The target is a putative pterin-4-alpha-carbinolamine dehydratase: MSDKLSDTARKTTLEPLLENGWSMVEGRDAIHKEFKFGDFTEAFGFMTRAAIWAEKWNHHPEWFNVYNKVQITLTTHDVDGLSSLDVKLARKFDGLVG

The starting design is a 77-residue minibinder: GLLGRPHLRLRLEVERDPARGRMVFRVYPVDSDEPVLFVEAVVDKRDESVRARVRVAPELSDSNLERAADLVVRAIQ

Computed backbone of the complex, before any changes:
């Protein structure tokens, strides 16, 4: 399994995510983003794709959906913080928005 | 294996249970009875939130997974 992100990995892989709408969660080594869609069907399509990749990589977000909003938090509980799997999923989720 | 081959030919089966707000999507290679992607979704009509259960064949390549996912999402829309 992945280890907690090194200081170098935080600069090279995490910082670009923070520039693309992800933010650090207060008091946790975790990242969060709210995705907003035109309607429920678009949100559901996104969540379906996101769930498929989460299952493929066996790494799952904490998330909440009501209607057209999907709030996603990523962290790796086994290492009590961010790992490369969180970055990988965040990148995938950003790529799914279109 | 066969699941890693590029451009695997895929077919989709859809089950819908409107009374329960439930949909099941199964994606198969055209020559197989074993699904490579299973998606079950239950939509709560009150707030349109969704509970989902997903299974993915471990050996399915990323490109075939993308193609399988496309079939499911198009069927939802």
């Amino acid at each position: 399994m992945s280890d907690k992100l090194s200081d170098t990995a935080r600069k090279t892989t995490l910082e670009p995510l923070l520039e693309n709408g992800w933010s650090m969660v207060e008091g946790r080594d975790a990242i969060h983003k709210e995705f907003k869609f035109g309607d429920f069907t678009e949100a559901f399509g996104f969540m379906t794709r996101a769930a498929i990749w989460a299952e493929k990589w066996n790494h799952h977000p904490e998330w909440f959906n009501v209607y057209n909003k999907v709030q996603i938090t990523l962290t790796t509980h086994d290492v009590d913080g961010l790992s490369s799997l969180d970055v990988k999923l965040a990148r995938k989720f950003d790529g799914l928005v279109g | 294996g066969l699941l890693g081959r590029p451009h695997l030919r895929l077919r989709l089966e859809v089950e819908r249970d409107p009374a329960r707000g439930r949909m099941v999507f199964r994606v198969y290679p055209v020559d197989s009875d074993e699904p490579v992607l299973f998606v079950e979704a239950v939509v709560d009509k009150r707030d349109e939130s969704v509970r989902a259960r997903v299974r993915v064949a471990p050996e399915l390549s990323d490109s075939n997974l993308e193609r399988a996912a496309d079939l499911v999402v198009r069927a939802i829309q």

The site is mostly helical. The target's Phe40, Phe44, Ile52 and Trp53 offer nonpolar surface, bordered by its charged Arg49, Glu55 and Lys56, with its Tyr67 on a nearby loop. The binder covers this site with strands and a helix. All structures and binding effects here are predictions, and none comes from an experiment.

Each design alters the best one so far, called the incumbent. Residues belong to the binder unless identified as the target's.

## Positions 47 and 60

Consider Asp47 to Val with Leu60 to Ile. Does the pair raise, lower or preserve predicted binding? It raises it greatly, and this design becomes the incumbent.

Both loop positions behave as before: 47 grazes target Val66 and Tyr67, and 60 keeps its backbone hydrogen bond to target Lys56. Elsewhere, Glu48 gains a backbone-to-backbone hydrogen bond with target Tyr67, Val50 meets target Met47, and Val56 reaches target Lys56. The loops may seat the intervening strand better, though neither substitution can be credited alone.

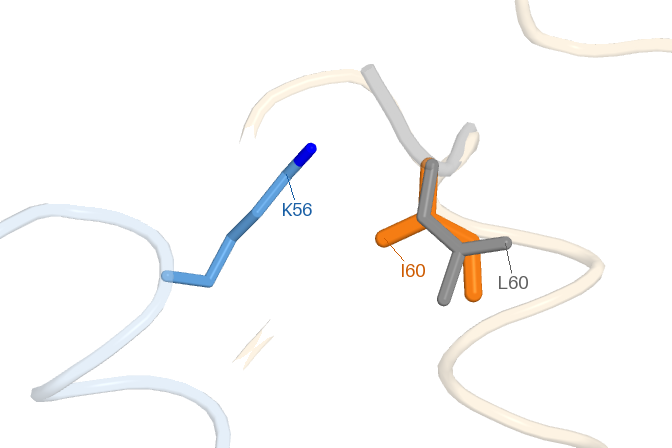
Leu60 to Ile beside target Lys56, with the old side chain gray, the new one orange and the target blue. Dashes in these pictures mark polar contacts in a single prediction; the description keeps to bonds found in a majority of the models.

## Position 43

Put plainly, does Val43 to Glu help or harm? It harms predicted binding severely, and the incumbent stays.

Valine, on the third strand, rests against target Phe40 and Phe44. Glutamate finds no lasting contact, and Glu48 loses its hold on target Phe40 and Tyr67. A charge probably suits this aromatic patch poorly.

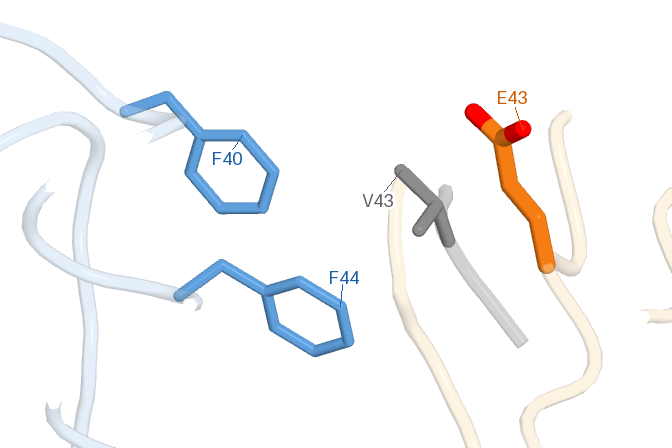
Val43 to Glu beside target Phe40 and Phe44.

## Positions 54 and 73

Do Val54 to Gly and Val73 to Trp strengthen or weaken the modelled complex? They weaken it greatly and are dropped.

Val54, on the fourth strand, touches target Ala51, Ile52 and Glu55, while helical Val73 touches target Gly45, Thr48 and Arg49. Afterward the binder cannot be placed reliably. A cavity at 54, crowding at 73, or both could be responsible.

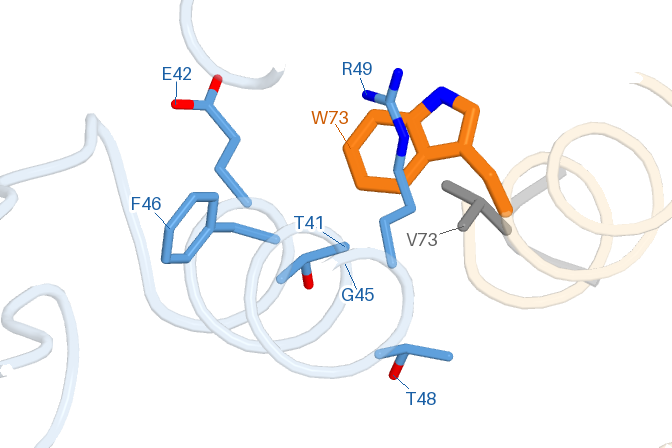
Val73 to Trp among target residues including Gly45, Thr48 and Arg49.

## Position 62

If the incumbent acquires Asp62 to Gly, which way does predicted binding move? Downward, so aspartate stays.

Asp62 leans on target Trp53 from the binder's helix. Glycine loses that contact, the pose shifts, and Leu65 also leaves that tryptophan. Glycine's flexibility may loosen the helix as well.

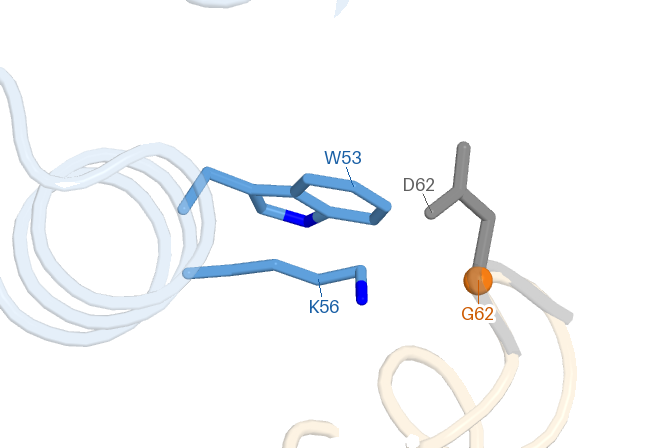
Asp62 to Gly beside target Trp53 and Lys56.

## Position 49

Does Ser49 to Gly help or hurt? It hurts predicted binding and is discarded.

Serine only brushes target Phe40 and Asn65, and glycine brushes just the latter. Yet Val43 loses target Phe44, and Glu48 loses target Phe40, suggesting that a more flexible fourth strand positions its neighbours less well.

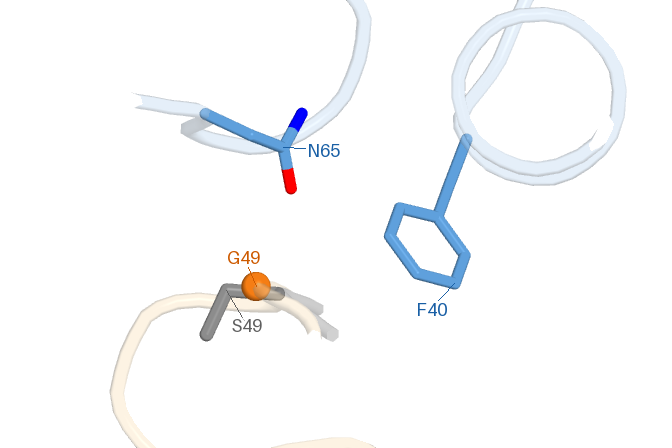
Ser49 to Gly beside target Phe40 and Asn65.

## Positions 48 and 77

Suppose we swap in Glu48 to Val and Gln77 to Asn. Is that an upgrade? No, it is a predicted downgrade, and the incumbent stands.

On the fourth strand, Val48 gives up glutamate's packing against target Phe40 and Tyr67 and its backbone bond to the latter, merely grazing target Asn65. Terminal residue 77 loses a faint contact with target Thr41. The losses at 48 look more serious, but the two effects cannot be separated.

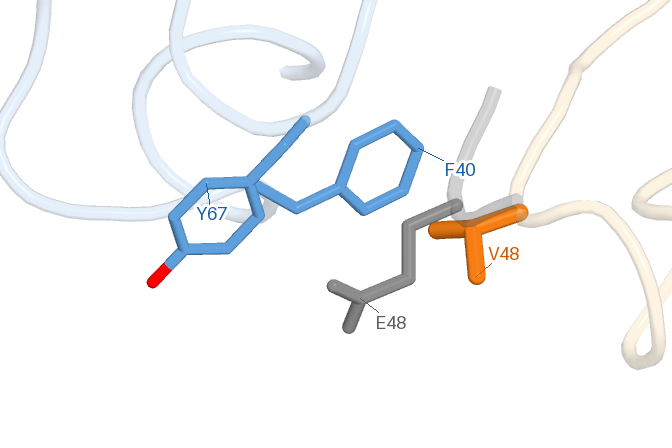
Glu48 to Val beside target Phe40 and Tyr67.

## Glutamine at 48

Consider Glu48 to Gln. Does predicted binding rise, fall or hold? It holds about level, and the incumbent keeps glutamate.

Glutamine retains the packing against target Phe40 and Tyr67, along with the backbone bond. It has similar reach without the charge, so the charge appears dispensable.

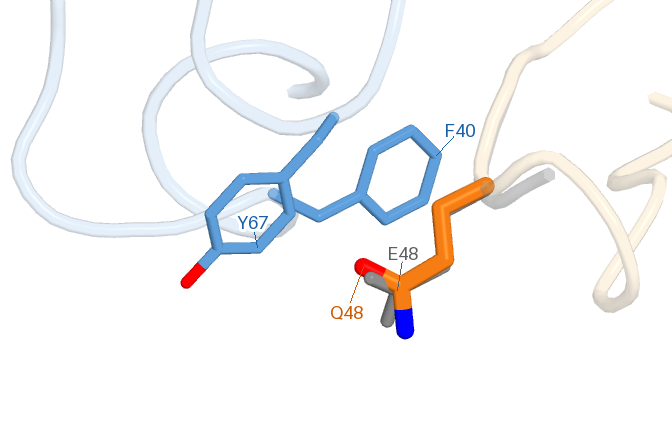
Glu48 to Gln beside target Phe40 and Tyr67.

## Position 59

Does Glu59 to Gln help or harm predicted binding? Neither, really, and it is not adopted.

Neither side chain makes lasting contact with the target from this loop, which probably explains why removing the charge matters little.

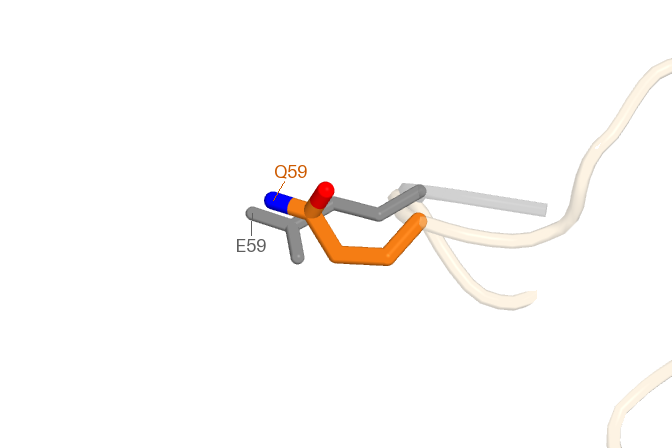
Glu59 to Gln, with no target residue close enough to draw.

## Position 76

Does Ile76 to Arg strengthen or weaken the modelled complex? It weakens it, so isoleucine remains.

From the helix, isoleucine covers target Phe44 and Thr48, whereas arginine keeps only the phenylalanine. A compact nonpolar group seems to fit here better than a long, charged one.

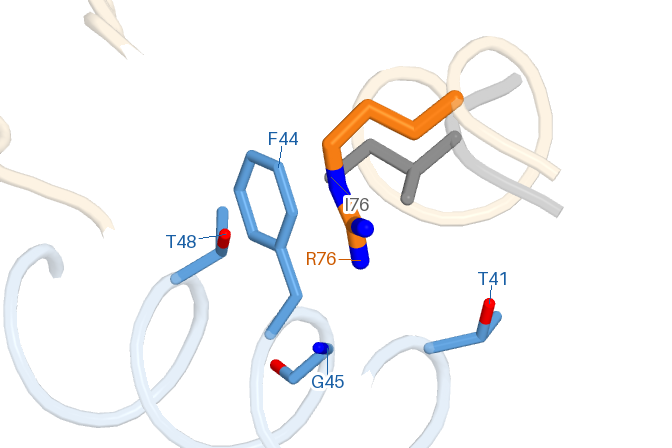
Ile76 to Arg beside target Thr41, Phe44, Gly45 and Thr48.

## Methionine at 48

If the incumbent takes Glu48 to Met, where is binding expected to go? Upward, and this design becomes the incumbent.

Methionine keeps the same packing against target Phe40 and Tyr67 and the same backbone bond, so the contacts alone do not explain the gain. Since neutral glutamine changes little, the likely advantage is a long, nonpolar chain against the aromatic rings.

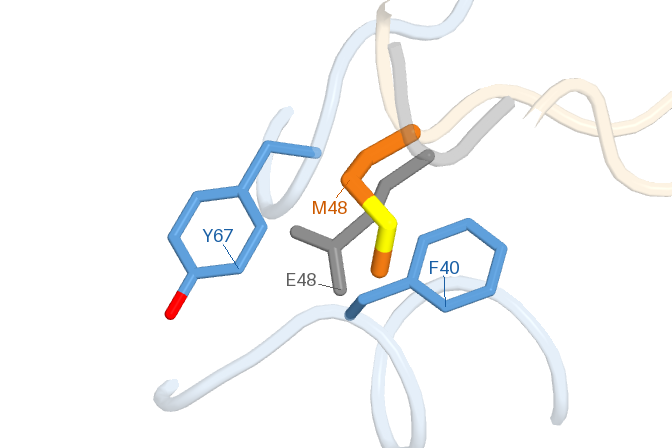
Glu48 to Met beside target Phe40 and Tyr67.

## Position 41

Does Ala41 to Val help or hurt? It hurts in the prediction, and alanine stays.

Alanine, on the third strand, sits against target Phe44, which the larger valine only skims. Met23 and Val43 also lose that ring, and Val43 loses target Phe40. The added bulk may prop the surfaces apart.

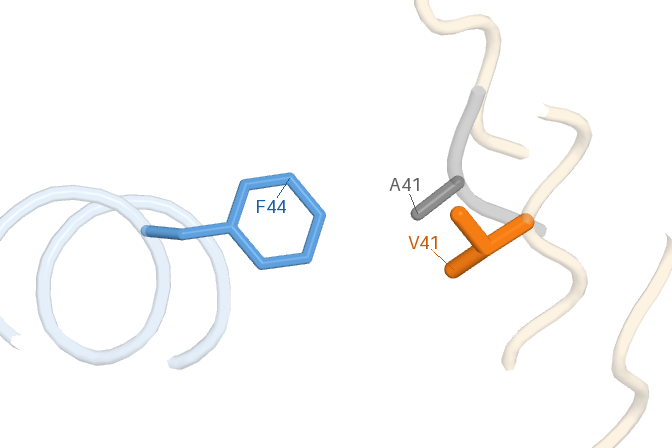
Ala41 to Val beside target Phe44.

## Position 42

Suppose we try Val42 to Ile. Is that an upgrade for predicted binding? No, it is more of a wash, and valine stays.

Neither residue steadily touches the target. Side chains alternate sides along a strand, so 42 probably points away while 41 and 43 face the site.

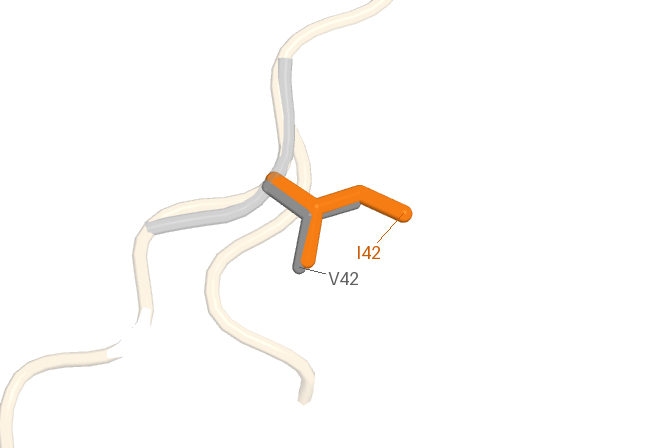
Val42 to Ile, with no target residue near enough to show.

## Positions 66 and 70

Consider Glu66 to Leu with Asp70 to Glu. Does the pair raise, lower or preserve predicted binding? It lowers it sharply, and neither is kept.

On the helix, packing between 66 and target Trp53 fades to a light touch, while 70 retains its salt bridge to target Arg49. Ala69 gains target Ile52, but Val73 loses target Gly45. The helix may sit differently, though these modest changes neither explain so large a fall nor single out one substitution.

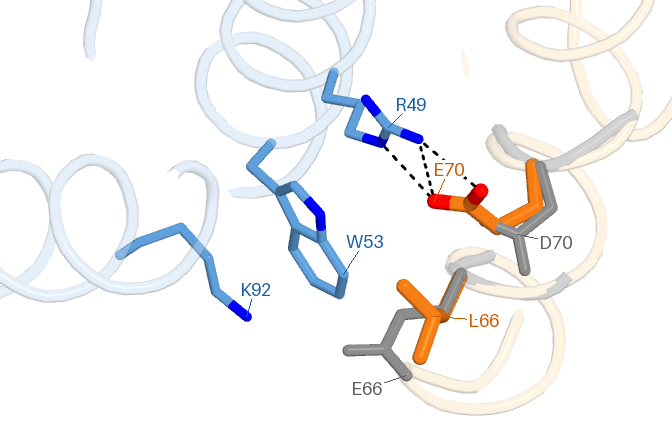
Glu66 to Leu and Asp70 to Glu with target Arg49, Trp53 and Lys92.

## Position 52

In plain terms, does Ala52 to Leu help or harm? It helps predicted binding and joins the incumbent.

Alanine makes no lasting target contact from the fourth strand, whereas leucine reaches target Met47 and Ala51. It probably fills spare room between Val50 and Val54, burying more nonpolar surface.

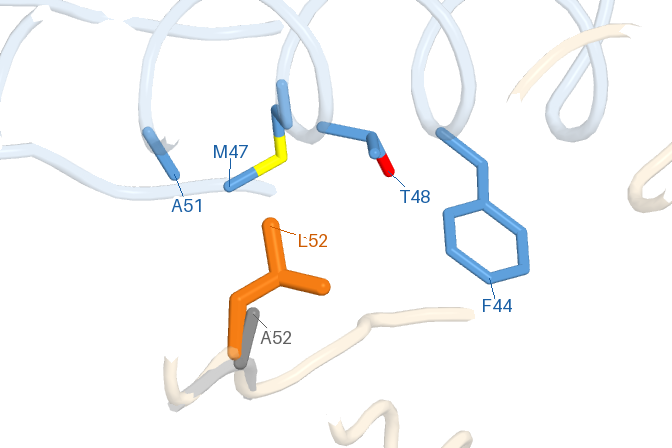
Ala52 to Leu beside target Phe44, Met47, Thr48 and Ala51.

## Position 65

Does Leu65 to Phe strengthen or weaken the modelled complex? It weakens it, and leucine is retained.

Both residues touch target Ile52, Trp53 and Lys56. Along the helix, some contacts appear, including a salt bridge from Asp62 to target Lys56, but Asp62 loses target Trp53, and Val73 loses target Gly45 and Thr48. The ring may tilt an already well-seated helix.

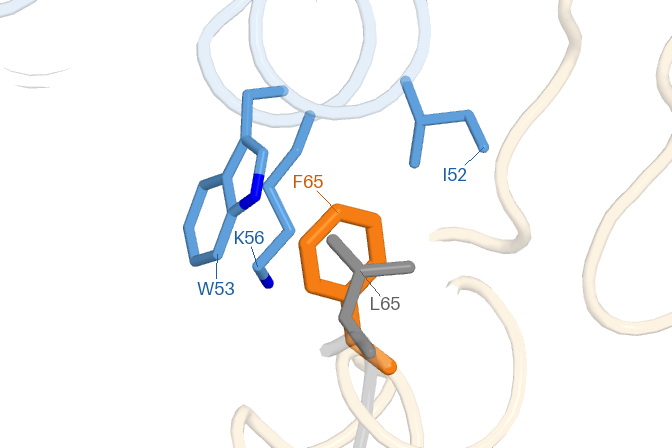
Leu65 to Phe beside target Ile52, Trp53 and Lys56.

## Position 37

Imagine the incumbent with Leu37 to Phe. Which way does predicted binding move? Steeply downward, so the substitution is dropped.

This third-strand position touches target Ile52 either way, but Val39 now loses that residue, and Val43 loses target Phe44. New polar contacts, including a hydrogen bond from Ser49 to the backbone of target Asn65, apparently cannot offset the disturbed packing.

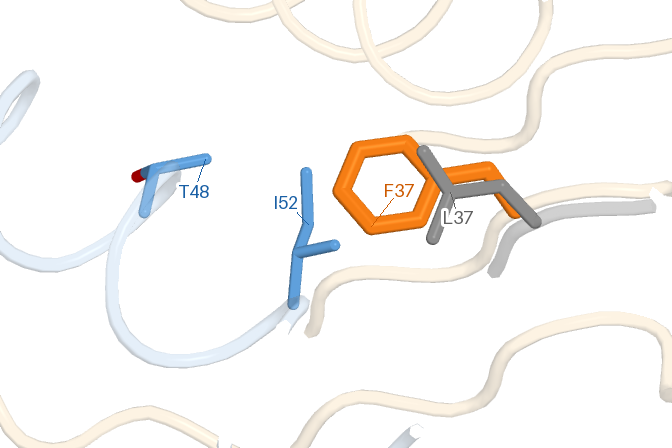
Leu37 to Phe beside target Thr48 and Ile52.

## Position 56

Does Val56 to Trp help or hurt? It hurts predicted binding badly, and valine stays.

From the fourth strand, tryptophan adds target Lys56 to valine's contact with target Glu55. Despite further gains elsewhere, Ile60 loses its backbone bond to target Lys56, Val39 loses target Ile52, and Val43 loses target Phe44. The large ring plausibly displaces the sheet.

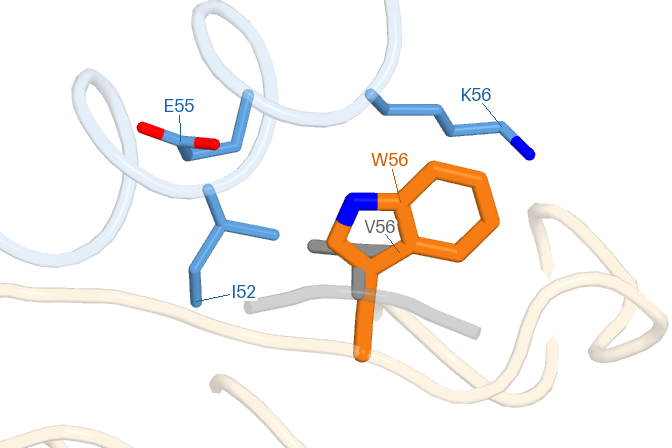
Val56 to Trp beside target Ile52, Glu55 and Lys56.

## Positions 7 and 47

Suppose His7 to Arg and Val47 to Thr arrive together. Is that an upgrade? No, predicted binding is about the same, and the incumbent stands.

Loop position 7 has no lasting target contact in either form, and threonine grazes target Val66 and Tyr67 just as valine does. Their similar shapes may explain the tolerance.

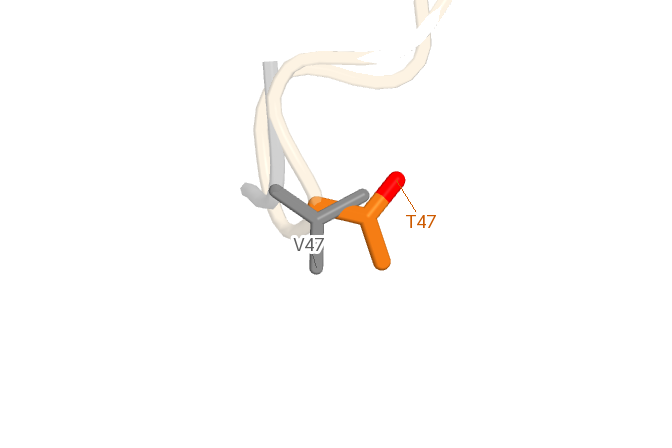
Val47 to Thr, with no target residue close enough to draw.

## Positions 43 and 69

Consider Val43 to Leu with Ala69 to Leu. Does predicted binding rise, fall or hold? It falls, and both are discarded.

Leu43 keeps target Phe40 and Phe44. On the helix, Ala69 only brushes target Arg49 and Ile52, while leucine presses against both, plus target Thr48 and Trp53. However, Leu52 loses target Ala51, and Val73 loses target Thr48. Either enlargement could be displacing useful packing.

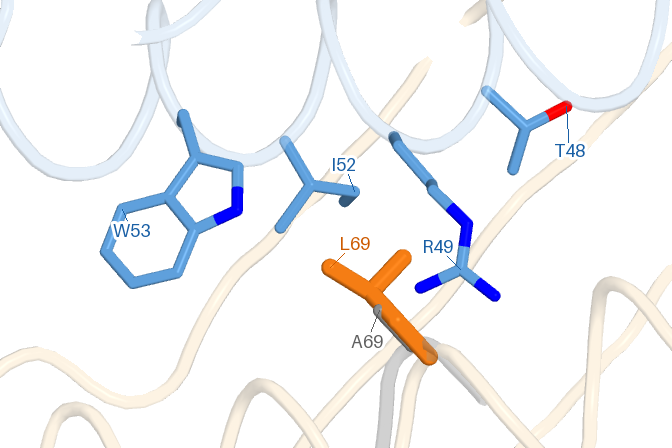
Ala69 to Leu beside target Thr48, Arg49, Ile52 and Trp53.

## What the target wants

The best design carries Asp47 to Val, Glu48 to Met, Ala52 to Leu and Leu60 to Ile, and is predicted to bind far better than the start, with a confidently modelled interface.

Its sequence is: GLLGRPHLRLRLEVERDPARGRMVFRVYPVDSDEPVLFVEAVVDKRVMSVRLRVRVAPEISDSNLERAADLVVRAIQ

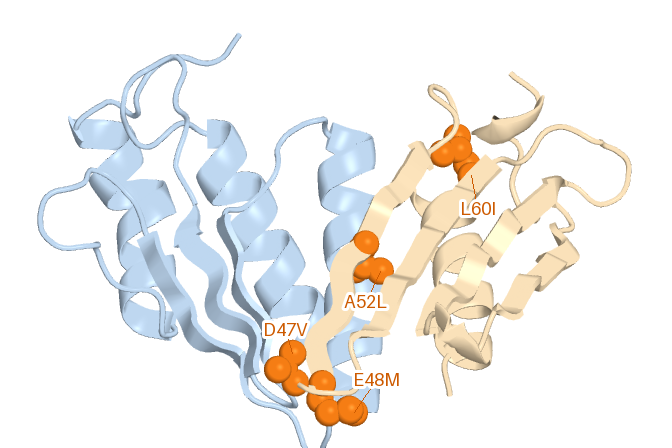
The final complex, with the target pale blue, the binder pale orange and the substituted side chains as orange spheres.

The predictions favor a closely fitted nonpolar face. Met23, Ala41, Val43, Val50 and Ile76 surround target Phe44, while Leu37, Val39, Val54 and Leu65 cover target Ile52. They favor a long nonpolar side chain at 48, against target Phe40 and Tyr67, and leucine's reach at 52, toward target Met47 and Ala51. Val47 and Ile60 are supported as a pair.

Around this face, the favored design keeps backbone hydrogen bonds from Met48, Val50 and Ile60 to target Tyr67, Asn65 and Lys56, respectively. Its helix sets Asp62 against target Trp53 and Val73 against target Gly45 and Thr48, while Asp70 forms a salt bridge with target Arg49.

The predictions argue against charged replacements at 43 and 76, glycine at 49 and 62, extra bulk at 41, and aromatic rings at 37, 56 and 65. They favor enlarging a side chain where there is room to fill and its neighbours can keep their own contacts.